Researcher: A tryptophan sits among the helices of this site on transcription and mRNA export factor ENY2, facing a three-helix minibinder.

The target sequence is MEIRYVIILLLAVSRAYGQQKLRDEQVKETINQKLIESGEKERLKEILRQKLVECGWRDEMRMYCKELIKTKGIDQITVDDLVDEITPKGRSSVPDSIKADMLERIRLFLEASS

The starting binder is MIKKFLSKIERLFNLDGPKYPKKFAKEFEKRKKEAKKKGKKVSIEDIAVDTFQELFIDVLDEL

How do they meet?

Modeller: Binder helix 3 lies against that tryptophan, W57, and a mix of hydrophobic and basic target residues. Helix 1 covers the target's I31, L103 and I106, and helix 2 its V79 and V83. All structures and binding effects here are computed predictions, not measurements. Each step edits the baseline, the best binder so far.

Researcher: What do F56->Y and D58->N do?

Modeller: Together they are predicted to be neutral, so neither is kept. In helix 3, Y56 retains the target's L48 and V94 but loses its L52, while N58 turns a salt bridge with target K45 into a hydrogen bond.

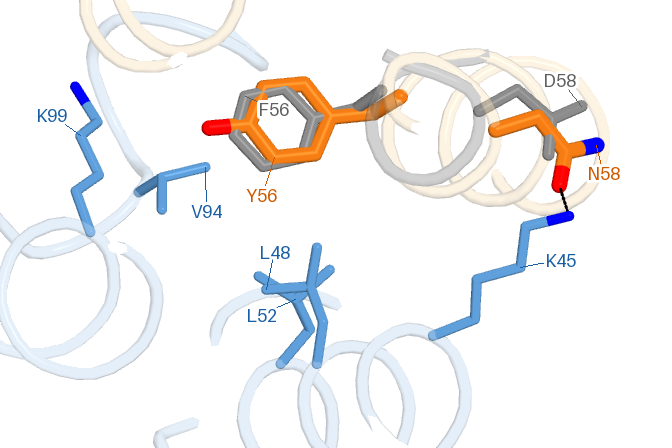
F56->Y and D58->N, with old side chains gray and new ones orange, near target K45, L48, L52 and V94 in blue. Dashes in these pictures mark polar contacts in a single prediction; some don't hold up in repeat predictions, and the text doesn't count them.

Researcher: And E10->L?

Modeller: Expected affinity is about the same, and the baseline stays. Either side chain rests on target L103 from helix 1, though the binder's F13 loses its contact with L103.

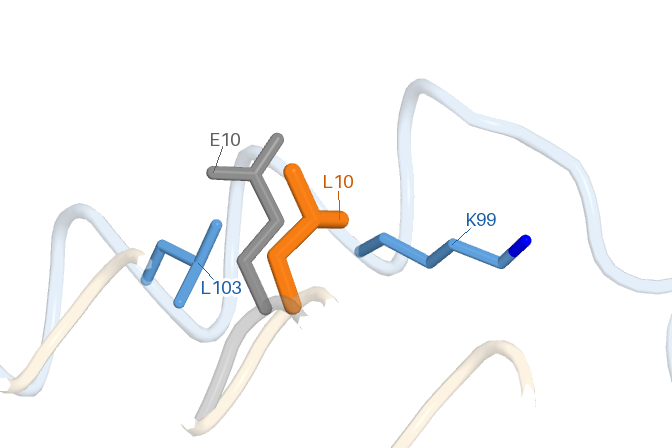
E10->L beside target K99 and L103.

Researcher: What about E45->D, V49->S and F56->Y?

Modeller: By the model, this variant is far less likely to bind, and it is dropped. These helix 3 positions originally touch target residues including C65, W57 and L48, respectively. The variant cannot be placed reliably, so contacts cannot identify a cause.

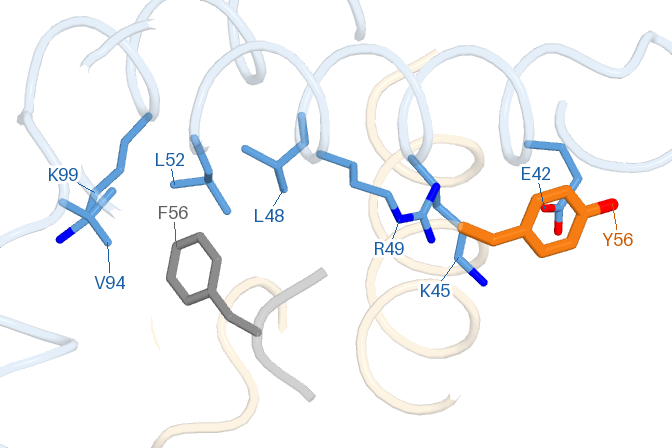
F56->Y overlaid on the baseline pose, near target L48, L52 and V94.

Researcher: Suppose V49->S comes with F52->V?

Modeller: That pair is predicted to destabilize the complex greatly and is discarded. Both original residues meet target W57, and F52 also reaches the target's I86, T87 and G90. No dependable pose emerges, but shrinking both plausibly hollows out the packing.

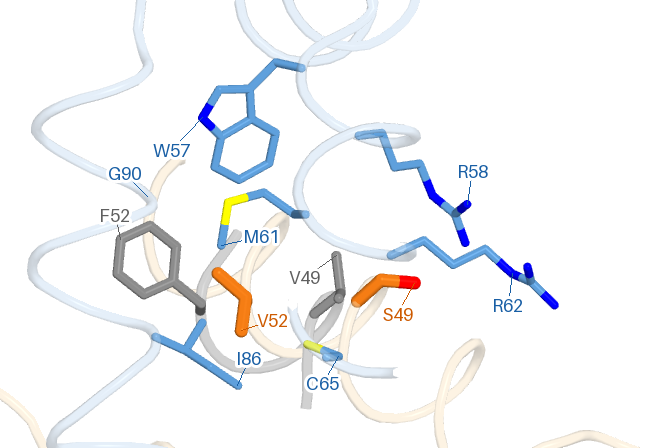
V49->S and F52->V around target W57, M61 and I86.

Researcher: How do E10->S, I57->G and L63->T fare?

Modeller: They are expected to reduce affinity sharply and are rejected. Binder I57 lies against target K45, L48, R49 and L52, whereas E10 touches only L103 and the terminal L63 grazes the surface. Glycine may cost both packing and helix stability, but the pose is uncertain and no edit is isolated.

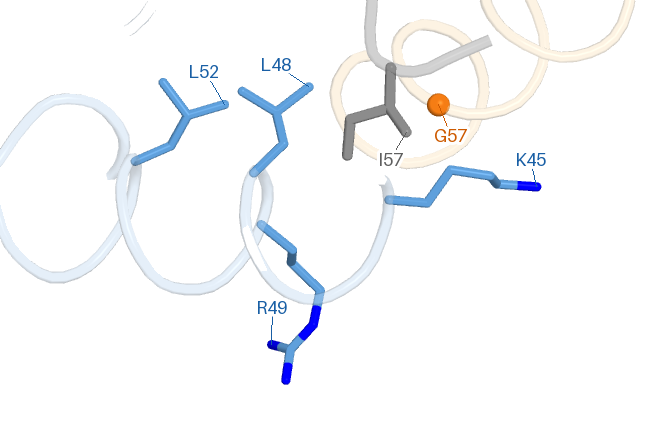
I57->G facing target K45, L48, R49 and L52.

Researcher: What happens with I9->T?

Modeller: It is predicted to be neutral, leaving the baseline alone. In helix 1, threonine holds target L103 but loses I106. Nearby packing thins too, perhaps offset by a new hydrogen bond from binder Y20 to target T87.

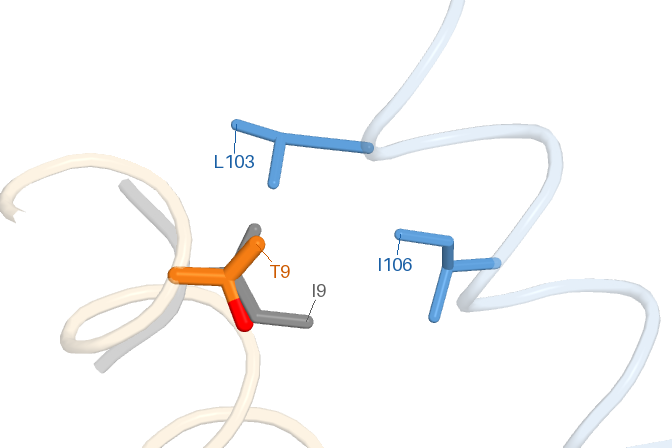
I9->T beside target L103 and I106.

Researcher: And Y20->F, E45->D and F56->Y?

Modeller: This step is predicted to stabilize the complex and becomes the baseline. In helix 2, F20 brushes target T87, where tyrosine has no steady contact. D45 keeps the target's C65 and K66, and Y56 keeps its L48 and V94 while losing L52. These contacts don't explain the gain, and no single edit earns the credit.

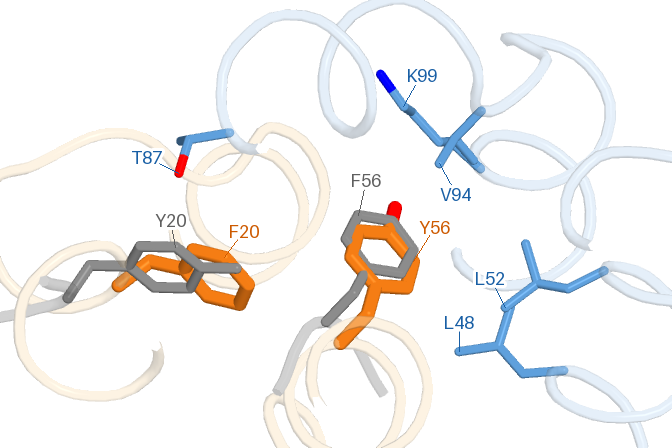
F56->Y and Y20->F with target L48, L52, T87 and V94.

Researcher: What do L15->Y and E29->R change?

Modeller: Predicted binding hardly moves, so neither carries forward. The binder's loop residue 15 loses its backbone hydrogen bond and most packing with target R91, but binder L12 and D16 engage R91 instead, possibly compensating. In helix 2, position 29 loosens its contact with target V79.

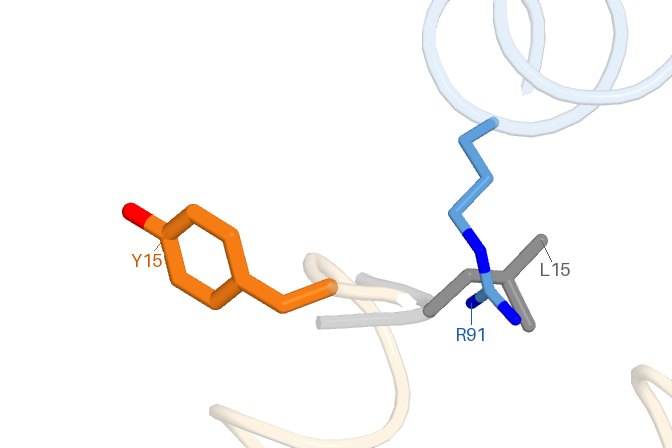
L15->Y next to target R91.

Researcher: How about F20->Q with V49->Y?

Modeller: The pair is predicted to be strongly deleterious and is set aside. F20 only skims target T87, while V49 nestles against the target's R58, M61 and R62. Tyrosine may be too bulky there, though two edits and no trustworthy pose leave that unsettled.

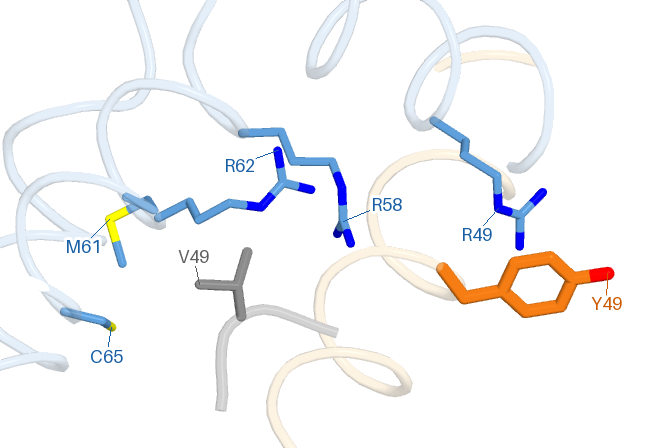
V49->Y overlaid on the baseline pose, near target R58, M61 and R62.

Researcher: What does D58->N do alone?

Modeller: It is expected to enhance affinity and joins the baseline. The salt bridge to target K45 becomes a hydrogen bond plus packing. Binder Y56 also regains target L52, and binder L60 shifts from the target's K45 to K41. The neutral amide may let the helix settle differently, although the same edit with F56->Y is neutral in the starting design, so context seems to matter.

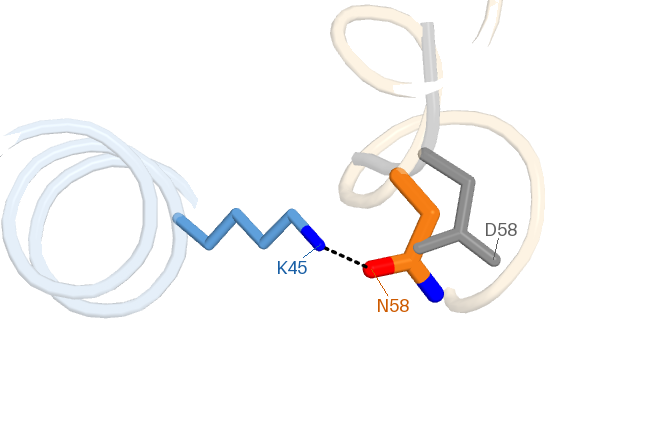
D58->N beside target K45.

Researcher: And Q53->Y?

Modeller: By the model, binding is about equally likely, so glutamine stays. From helix 3, Q53 touches target W57 and hydrogen bonds to R58. Tyrosine spreads across the target's R49, L52, W57 and R58 and bonds to the R49 backbone instead. Broader contact brings no evident gain here.

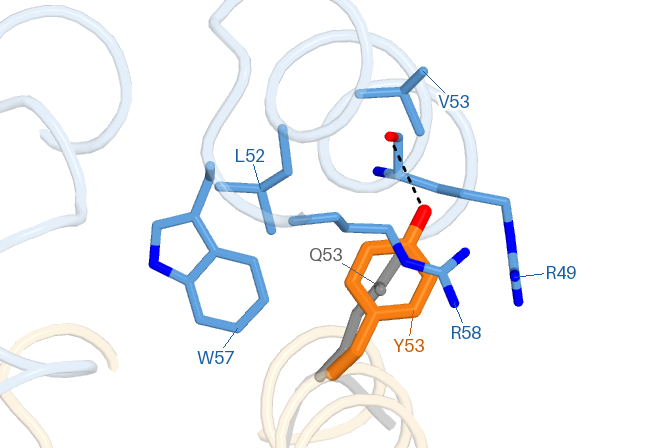
Q53->Y among target R49, L52, W57 and R58.

Researcher: What comes of F28->I and F52->Y?

Modeller: They are predicted to be neutral overall and are not adopted. In helix 2, I28 keeps target V79 but loses L82. Y52 retains the phenylalanine's contacts, adds target M61 and T87, and hydrogen bonds to the target backbone at T87 and R91. A gain and a loss may cancel.

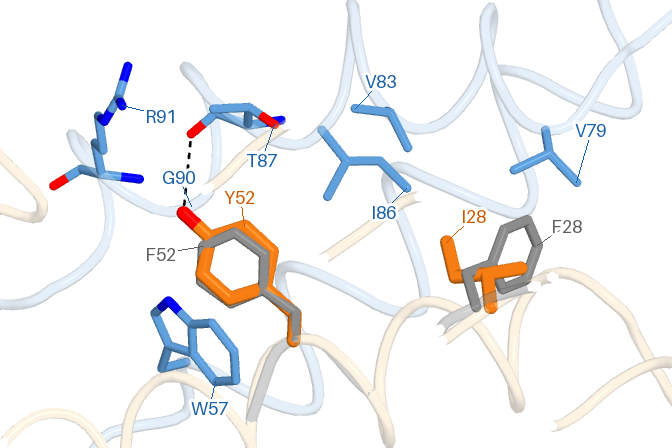
F52->Y and F28->I with target W57, V79, T87 and R91.

Researcher: What about I44->L with Q53->F?

Modeller: This design is more likely to bind, by the model, and becomes the baseline. In helix 3, residue 44 moves from target I69 to L82. F53 gives up the hydrogen bond but covers the target's R49, L52, V53, W57 and R58. That largely nonpolar surface may suit a ring without tyrosine's hydroxyl, though L44 could also account for the gain.

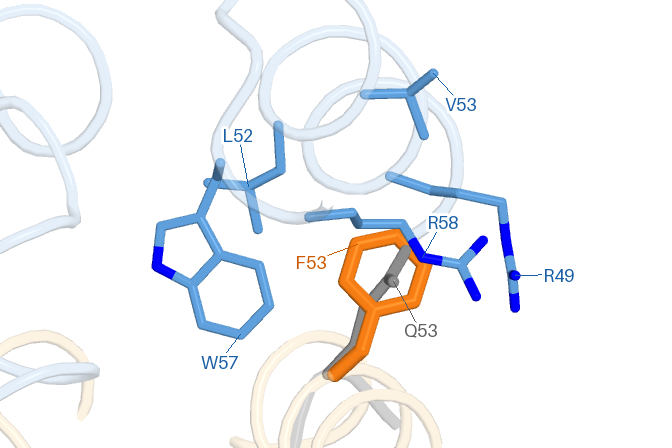
Q53->F among target R49, L52, V53, W57 and R58.

Researcher: And F13->R, A48->G and F52->W?

Modeller: A large drop in affinity is expected, so the baseline holds. The variant has no reliable placement. Arginine puts charge where helix 1's F13 meets target L48, K99 and M102. Glycine may loosen helix 3 where A48 grazes target I86, and tryptophan may crowd target W57. Any of these could contribute.

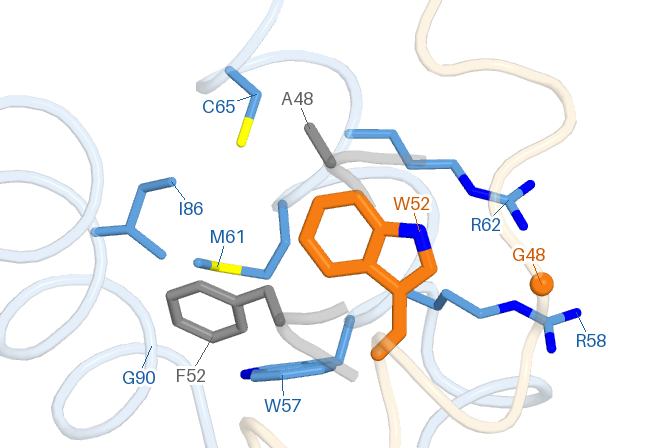
F52->W and A48->G near target W57, M61, I86 and G90.

Researcher: How do F28->I, D46->A and F52->N turn out?

Modeller: They are predicted to destabilize the complex and are left behind. I28 again loses target L82, and A46 in helix 3 forfeits the salt bridge to target R62. N52 touches the target's W57 and I86 but loses T87 and G90. Removing the ring is a plausible cause, though not isolated.

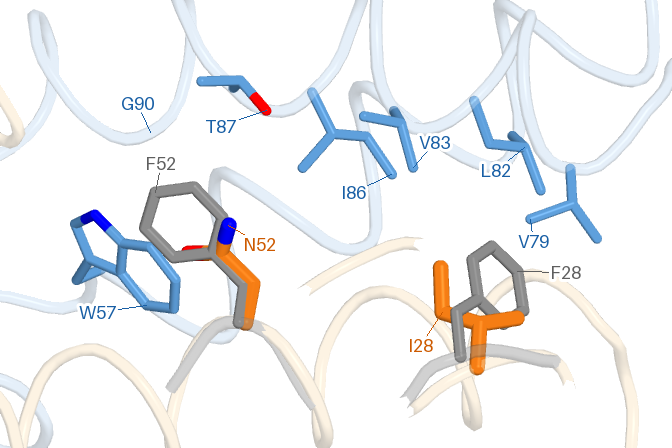
F52->N and F28->I with target W57, V79, L82 and I86.

Researcher: What does V49->S do by itself?

Modeller: It is predicted to be neutral, and valine remains. Serine keeps target R62 and trades M61 for C65. This suggests the earlier losses involving V49->S depend on the accompanying edits or the older baseline.

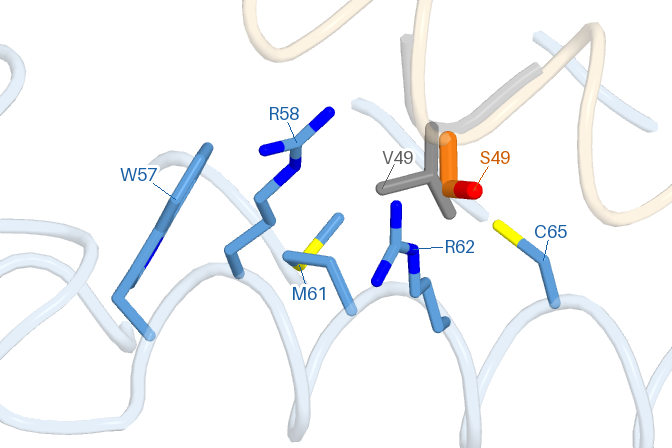
V49->S near target M61, R62 and C65.

Researcher: And F5->M?

Modeller: Modelled stability is much the same, so the edit is not kept. In helix 1, methionine holds target K28 and I31 and swaps L110 for V27. A flexible hydrophobic chain apparently substitutes for the ring.

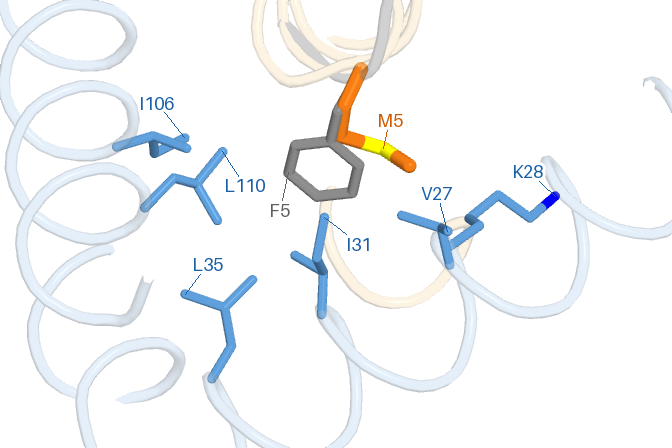
F5->M among target V27, K28, I31 and L110.

Researcher: What about F13->L?

Modeller: Little change in affinity is expected, and the baseline stands. Leucine keeps target K99 and gains L103 while losing L48 and M102. Binder F5 picks up target L35 and I106, perhaps making up the difference.

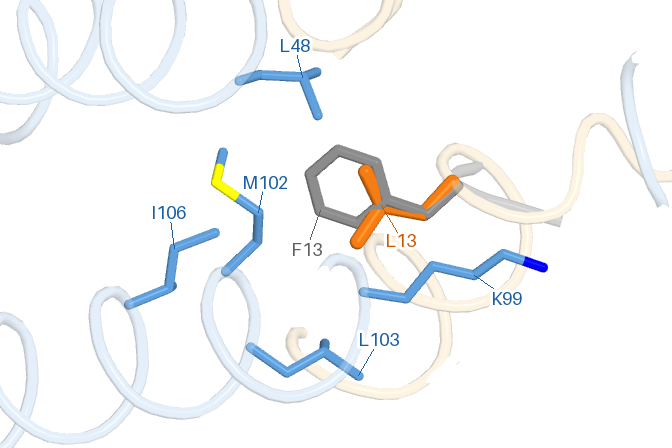
F13->L near target L48, K99, M102 and L103.

Researcher: Which design is best overall?

Modeller: The one carrying Y20->F, I44->L, E45->D, Q53->F, F56->Y and D58->N, which by the model is far more likely to bind than the start.

Its sequence is MIKKFLSKIERLFNLDGPKFPKKFAKEFEKRKKEAKKKGKKVSLDDIAVDTFFELYINVLDEL

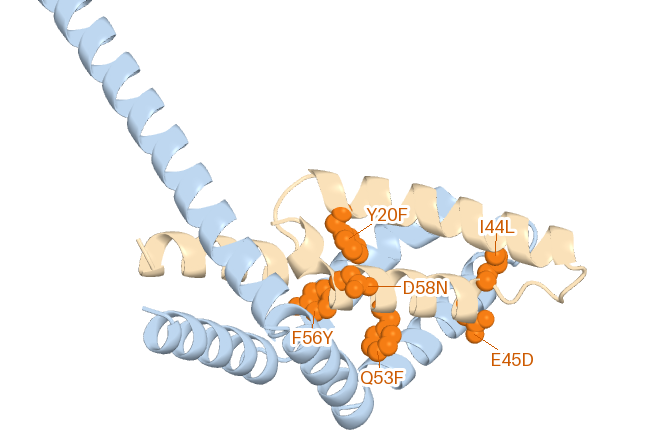
The whole final complex, with the target pale blue, the binder pale orange and side chains that differ from the start as orange spheres.

Researcher: What does this target want from a binder?

Modeller: The predictions favor an aromatic face on helix 3, with F52 and F53 around target W57 and Y56 against target L48, L52 and V94. Aliphatic L44 and I57 and a small residue at 49 complete that binder face. Alongside it, binder D46, D50, E54 and D61 pair with the target's arginines and lysines, while neutral N58 is favored beside target K45 in this background.

Hydrophobic binder positions 5, 13, 24 and 28 extend the interface, with methionine tolerated at 5 and leucine at 13. The predictions disfavor combinations that put glycine in helix 3, tyrosine at 49, arginine at 13, or a much smaller or larger side chain at 52. Each of those warnings comes from several edits made together, so none is established for one position alone.